The site on the toxin RelG, from Cyanobacteriota, poses a problem of mixed chemistry. Leucines and isoleucines on its helices and strands lie among lysines, an aspartate and small polar residues, so a binder must cover greasy surface without stranding the charges beside it.

Target sequence: MDYSIKISKSVQKQIDNLPNPIKSRILEKIKDLSIEPRPSGVVELKNSDYEYRLPVGDYRVRYEIDDPKQAILILQCKHRKDVYR

Starting antibody Fv: VH: QVQLVQSGAEVKKPGSSVKVSCKASGGSFIIYGYSWVRQAPGQGLEWMGGIYLLLGTLNYAQKFQGRVTITADESTSTAYMELSSLRSEDTAVYYCARHNLYFDSKKDHNSYAMEIWGQGTTVTVSS VL: QSALTQPASVSASPGQSITISCTGTSSDIGGYNGVSWYQQHPGKAPKLLIFDVKKRASGVSHRFSGSKSGNTASLTISGLQAEDEADYYCASYLEEVRFVFGTGTKVTVL

Computed backbone of the complex, before any changes:
């Protein structure tokens, strides 16, 4: 049973600005979330019941899982150095 | 800057099929949705169907169900629309349009609009 | 799904304001906030004016504004100018990447 994936307008812009080698890897990892919303290596964020951070090389994909609706919302896709800005 | 460039005009006989291409340049092809919209001479816009590539979502307007096939080729960033069993009333300009997929972070508010449009492809169906 | 209902034509003099209605049902306009408006000049592709009921697309004049009440969305053009003479279409986004257009309104600047 596959999860739906939603990407916000701001994340669409972030993905558009990625260099191609890492962009393809990130897109494949995002696709994989529809089958396995909590892959190995994902980090559950403190003080959030539903937010996770998926490392992909030097980049981090932050997302939210809504298990009752079987939906994943991609919230941010940034280089690890830019995550705290 | 994003552009959608469509294939050239076509003249077809009744009963045949037409396949129109829509090549996207700029942006990340698979994270957007793509719609096909037609407009017969002197008439309004008519949504035919659309595809959301990241999740493989594909929908057709009921009027075209069974005659329209929408596909995409990720490697060439190209969407396609094929309309079969052509009739004279299928004479129209066929547009592709990219939707920016947008939703509120509160999960229940989605907004999509056809922001980027191709130049249109004229298909003429005549004997 | 039936097209959304728009008036066939609206006309006014330069400087006046006009409002174009777009009426649907609780299954489209009334149930979702995905109303968008498009302007089309003769021989040209449509151009997005308004999305999400009332948000203007980039570069669109503040003379264009949108609203919704119940099952009816509205586009208002204030300070009407000659270049506003065009066809105008509403559309409603439905879930699952589906759209339905309105019947279209021809705006004539007198």

Every structure and binding outcome here comes from computational prediction, and none from an assay. Residues are numbered sequentially along each chain. Binder residues carry their chain name, here VH, and all others belong to RelG. Each step edits the incumbent, the best design so far, and is compared with it.

## Step 1: VH I30W

Status of VH I30W: predicted affinity diminished versus the incumbent. VH Ile30, in CDR-H1, rests against helical Leu27. With tryptophan there is no reliable pose to inspect, but the broad indole may fit poorly where a compact aliphatic group sits.

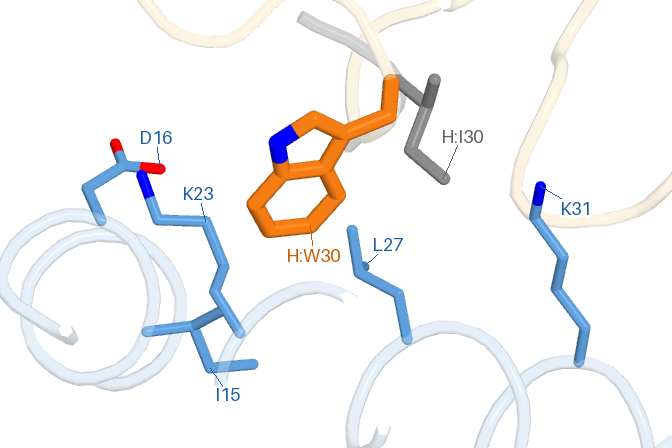
VH I30W near Leu27 and Lys31, with the old side chain gray, the new one orange and target residues blue. These views use one predicted model apiece and draw its polar contacts as dashes; the description keeps to bonds found in a majority of the models.

## Step 2: VH L55F

VH L55F binding outlook: likely negative. In CDR-H2, VH Leu55 lies against Ser4 and Ile5 on a target strand. The variant cannot be placed with confidence. Phenylalanine keeps the hydrophobic character, so its larger, flat ring is the plausible difficulty.

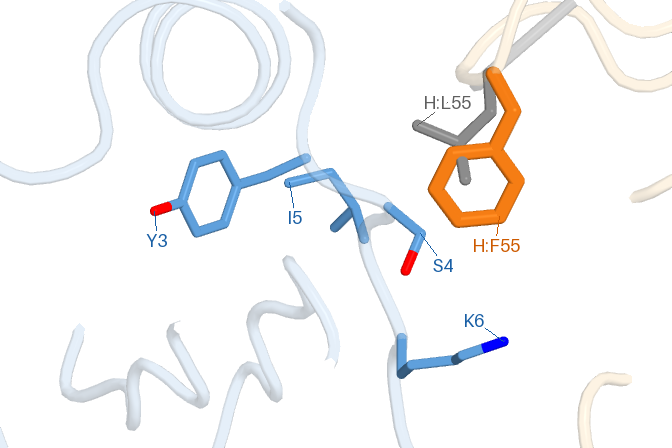
VH L55F beside Ser4 and Ile5.

## Step 3: VH D108Y

If the binder undergoes VH D108Y, its complex with RelG is predicted to form less readily. VH Asp108, in CDR-H3, makes a salt bridge with Lys69. Neutral tyrosine cannot supply that charge pairing, which may be why the modelled complex becomes uncertain.

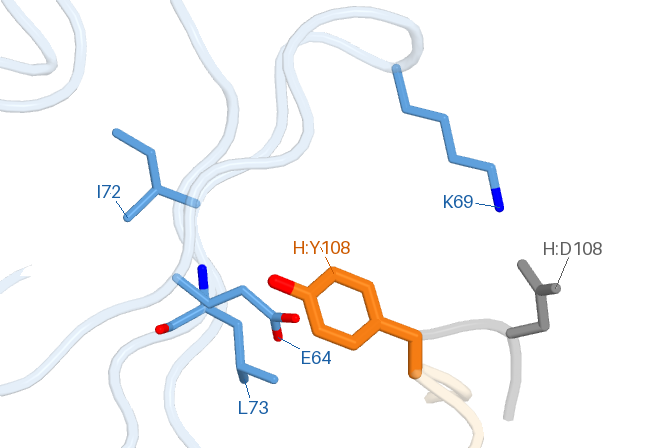
VH D108Y, laid onto the earlier pose, near Lys69 and Leu73.

## Step 4: VH Y32N

Status of VH Y32N: computed affinity falls below the incumbent's. VH Tyr32, in CDR-H1, touches Gln12 and Asp16 and hydrogen-bonds to the latter. No dependable pose emerges with asparagine, which can donate hydrogen bonds but is probably too short to reach the carboxylate.

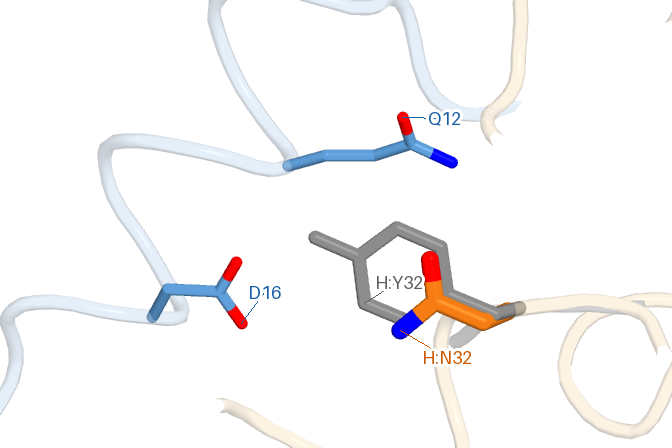
VH Y32N, laid onto the earlier pose, with Gln12 and Asp16.

## Step 5: VH L54G

The binding outlook for VH L54G is likely negative. VH Leu54, in CDR-H2, nestles against Ile5, Ile7 and Lys31, spanning strand and helix. The glycine variant has no trustworthy placement. Removing the side chain presumably uncovers this nonpolar patch and may loosen the loop.

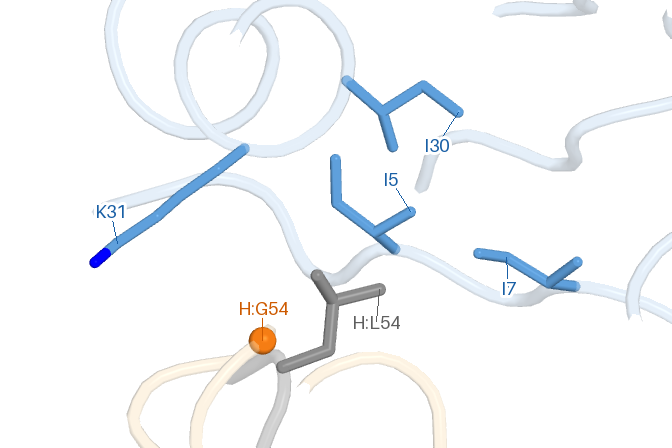
VH L54G facing Ile5, Ile7 and Lys31.

## Step 6: VH I30S

With VH I30S, the complex is expected to form less readily. Small, polar serine offers little to replace the contact between VH Ile30 and Leu27, and its pose is unresolved. Since tryptophan also loses, the position seems to suit a medium-sized hydrophobe.

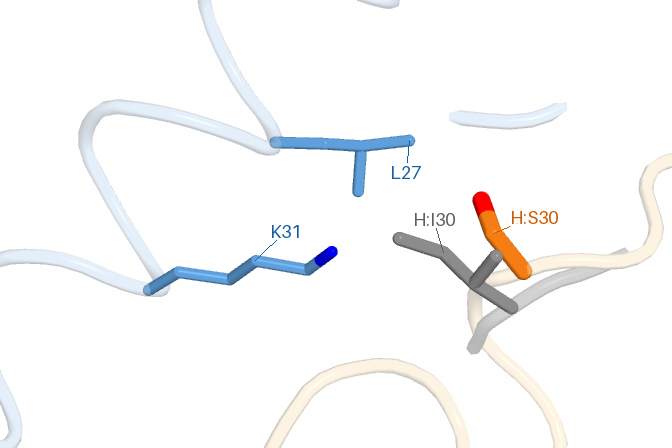
VH I30S near Leu27 and Lys31.

## Step 7: VH L101R

Status of VH L101R: predicted affinity diminished. VH Leu101, in CDR-H3, only grazes Ile7, Ser8, Lys9 and Gln12, and the arginine variant yields no convincing complex. Such light contacts explain little, though a long cation near Lys9 could be unwelcome.

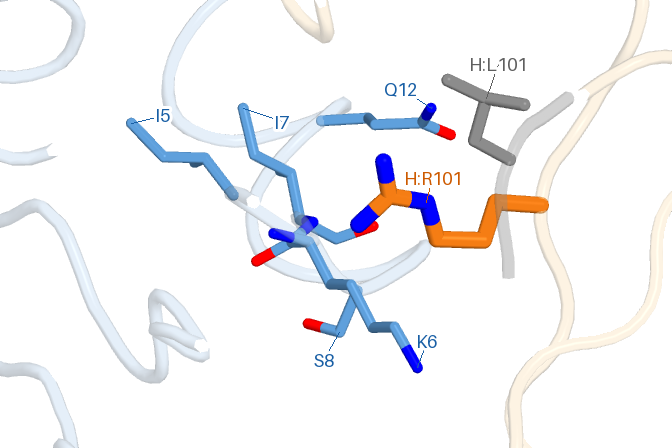
VH L101R, laid onto the earlier pose, near Ile7, Ser8 and Gln12.

## Step 8: VH S28Y

VH S28Y binding outlook: likely worse than the incumbent's. VH Ser28, in CDR-H1, hydrogen-bonds to Asp16 and Lys23, and its backbone also bonds to Asp16. Tyrosine leaves the pose in doubt. It carries its hydroxyl much farther out, probably beyond this close-set network.

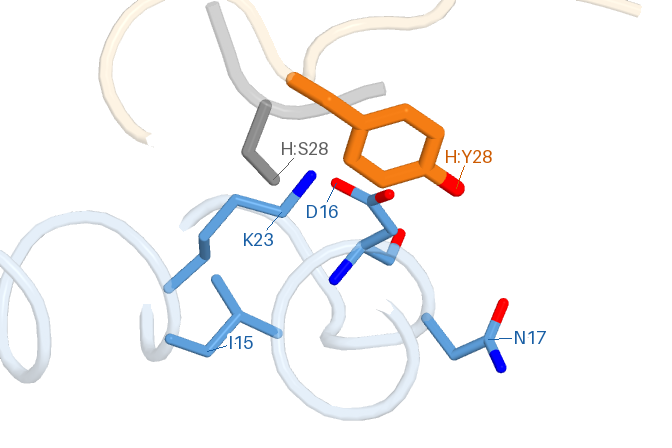
VH S28Y, laid onto the earlier pose, by Asp16 and Lys23.

## Step 9: VH N100Y

If the binder takes VH N100Y, the modelled complex forms less readily. VH Asn100, in CDR-H3, merely brushes Lys9 and Gln12, and the variant has no credible pose. The contacts do not account for the loss, although a bulky ring might disturb the loop.

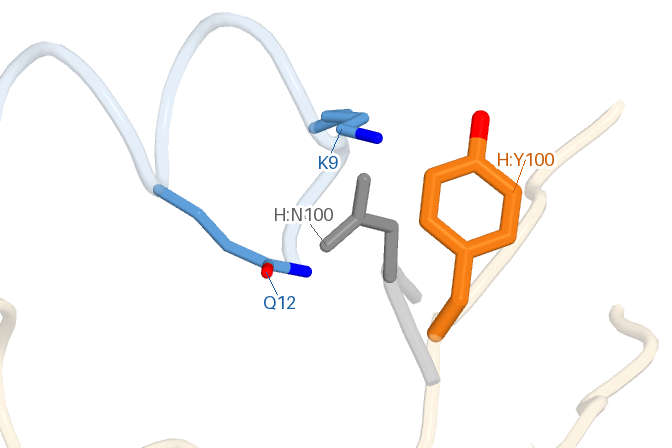
VH N100Y near Lys9 and Gln12.

## Step 10: VH Y32R

Status of VH Y32R: predicted affinity improved over the incumbent. The tyrosine's packing on Gln12 and Asp16 and its hydrogen bond give way to a salt bridge between VH Arg32 and Asp16. Arginine has the reach that asparagine lacks and adds a complementary charge, which likely explains the gain. The edit is carried forward.

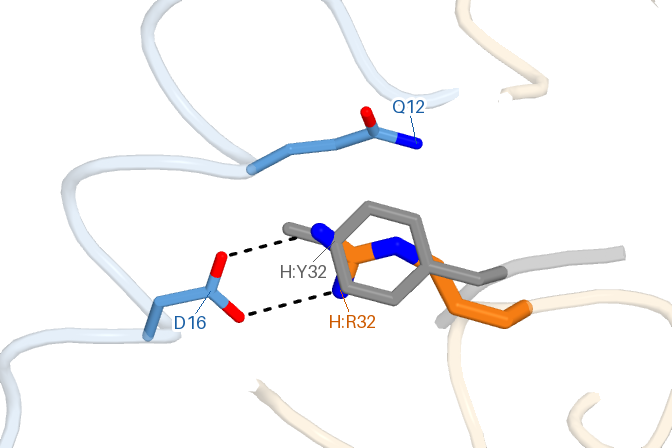
VH Y32R with Gln12 and Asp16.

## Step 11: VH Y102N

VH Y102N binding outlook: likely strongly negative. VH Tyr102, in CDR-H3, leans on Lys9, and with asparagine the complex cannot be placed reliably. A ring can cover the methylenes of a lysine, and this particular incumbent may depend on that support.

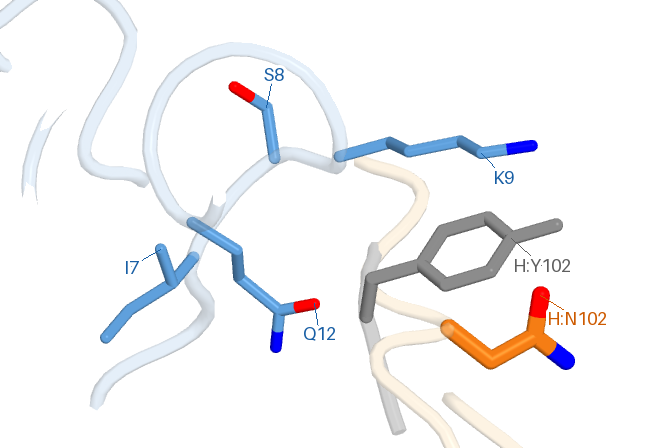
VH Y102N, laid onto the earlier pose, near Ser8 and Lys9.

## Step 12: VH Y102P

If the binder undergoes VH Y102P, the complex is predicted to form far less readily. The ring that meets Lys9 is again removed, and again no firm pose results. Proline also restricts the backbone, but the similar loss with asparagine suggests that this need not be the cause. The incumbent keeps VH Tyr102.

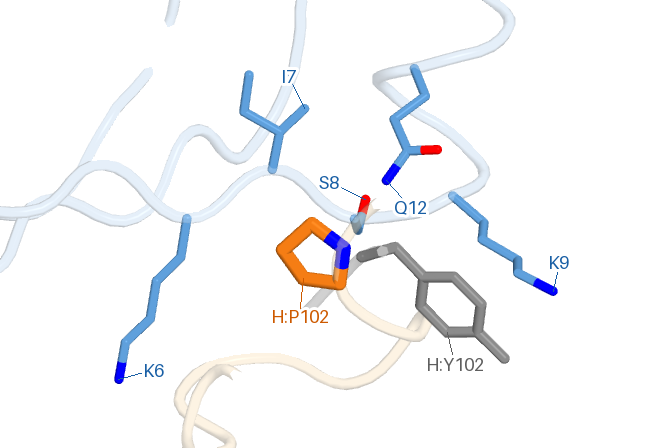
VH Y102P near Ser8, Lys9 and Gln12.

## Step 13: VH S28T

Status of VH S28T: computed affinity rises above the incumbent's. In that design, VH Ser28 bonds only to Asp16, through side chain and backbone. Threonine keeps those bonds, recovers the one to Lys23 and adds packing against Ile15. Its methyl group plausibly gains nonpolar contact while the hydroxyl stays close to the backbone. The edit joins VH Y32R in the incumbent.

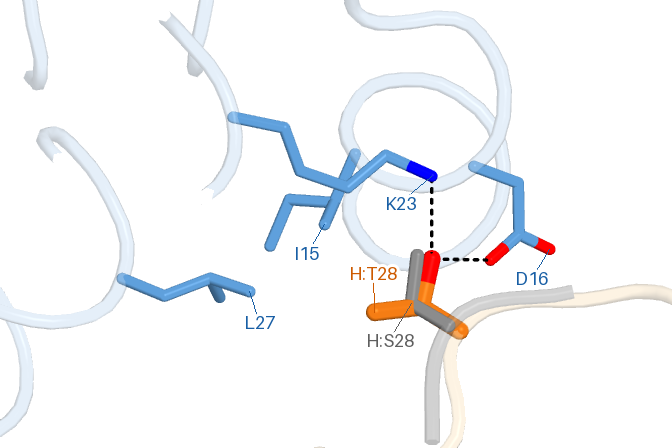
VH S28T among Ile15, Asp16 and Lys23.

## Step 14: VH L53P

VH L53P binding outlook: likely strongly positive. Neither leucine nor proline at this CDR-H2 position keeps steady contact with RelG, though VH Phe103, in CDR-H3, now packs against Leu75. The effect appears indirect. Proline may hold the loop bearing VH Leu54 and VH Leu55 in a favorable shape, but the contacts cannot establish this. The edit is carried forward.

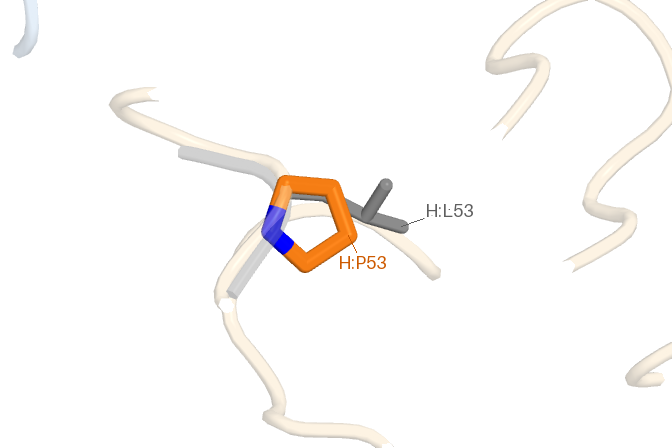
VH L53P, with no target residue close enough to be drawn.

## Step 15: VH Y102N

If this incumbent undergoes VH Y102N, the complex is expected to form about as readily. VH Tyr102 now touches Ser8 and Lys9, whereas asparagine holds no lasting contact. The same edit costs heavily in step 11, so the interface with VH Thr28 and VH Pro53 seems less reliant on the ring. These comparisons cannot say which of the two brings the tolerance. The incumbent stands.

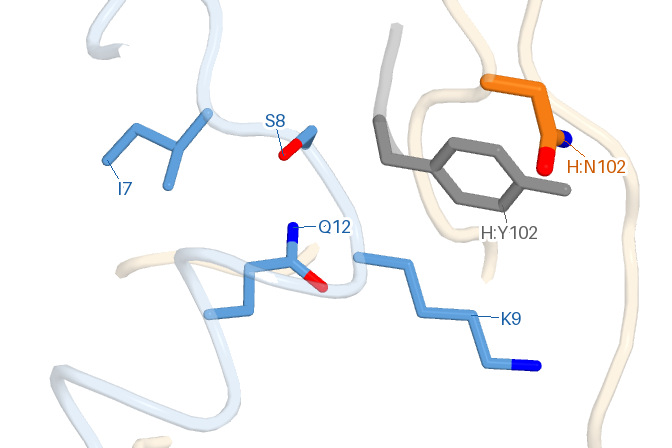
VH Y102N near Ser8 and Lys9.

## Step 16: VH L55I

Status of VH L55I: predicted affinity roughly retained. VH Leu55 now reaches Ser4, Ile5, Lys31 and Ser34, while isoleucine keeps only Ser4 and Ile5. Elsewhere, VH Thr28 gains packing on Lys23 and VH Phe103 loses Leu75. An aliphatic group of the same size apparently serves the strand well enough, but the edit is not adopted.

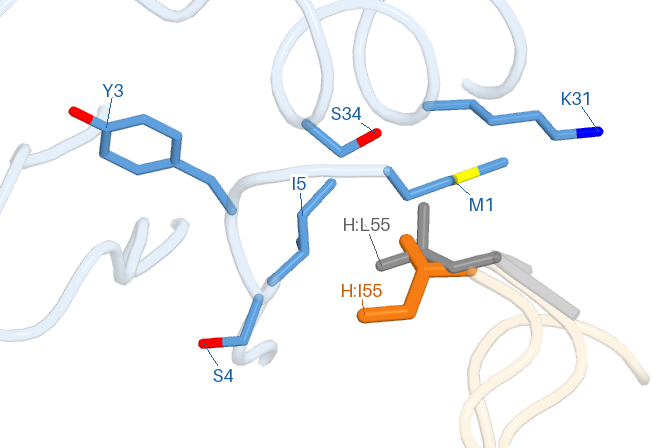
VH L55I near Ser4, Ile5, Lys31 and Ser34.

## What RelG wants from a binder

The best design is the incumbent from step 14, carrying VH S28T, Y32R and L53P. Its interface is modelled with confidence, and it is predicted to bind far better than the starting Fv.

Final sequence: VH: QVQLVQSGAEVKKPGSSVKVSCKASGGTFIIRGYSWVRQAPGQGLEWMGGIYPLLGTLNYAQKFQGRVTITADESTSTAYMELSSLRSEDTAVYYCARHNLYFDSKKDHNSYAMEIWGQGTTVTVSS VL: QSALTQPASVSASPGQSITISCTGTSSDIGGYNGVSWYQQHPGKAPKLLIFDVKKRASGVSHRFSGSKSGNTASLTISGLQAEDEADYYCASYLEEVRFVFGTGTKVTVL

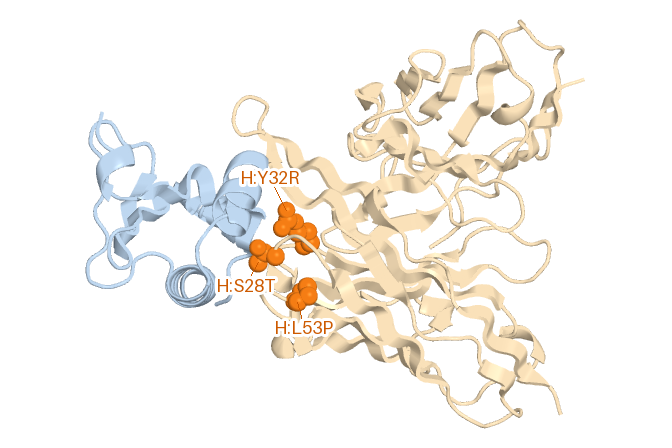
The whole final complex, with RelG pale blue, the binder pale orange and the side chains changed from the start as orange spheres.

The predictions favor a VH-led interface with well-placed polar partners. Asp16 is best served by a long cation, VH Arg32, and a short hydroxyl side chain, VH Thr28, which also engages Ile15 and Lys23. Lys69 favors an acid, VH Asp108.

The nonpolar surface favors medium aliphatic groups: VH Ile30 on Leu27, VH Leu54 on Ile5 and Lys31, and leucine or isoleucine at VH 55 along Ser4 and Ile5. Behind them, proline is preferred at VH 53. VH Ile31 covers Ile7, Gln12 and Ile15, VH Tyr52 bonds to the Ile5 backbone, and VH Phe103 spans Lys6 to Ser8, Leu73 and Leu75, though these three binder positions are untested.

The predictions disfavor the aromatic replacements tried at VH 28, 30, 55, 100 and 108, arginine at VH 101, and shrinking the side chains at VH 30, 32 or 54. Tyrosine is the safer choice at VH 102, where asparagine is tolerated only in the later background.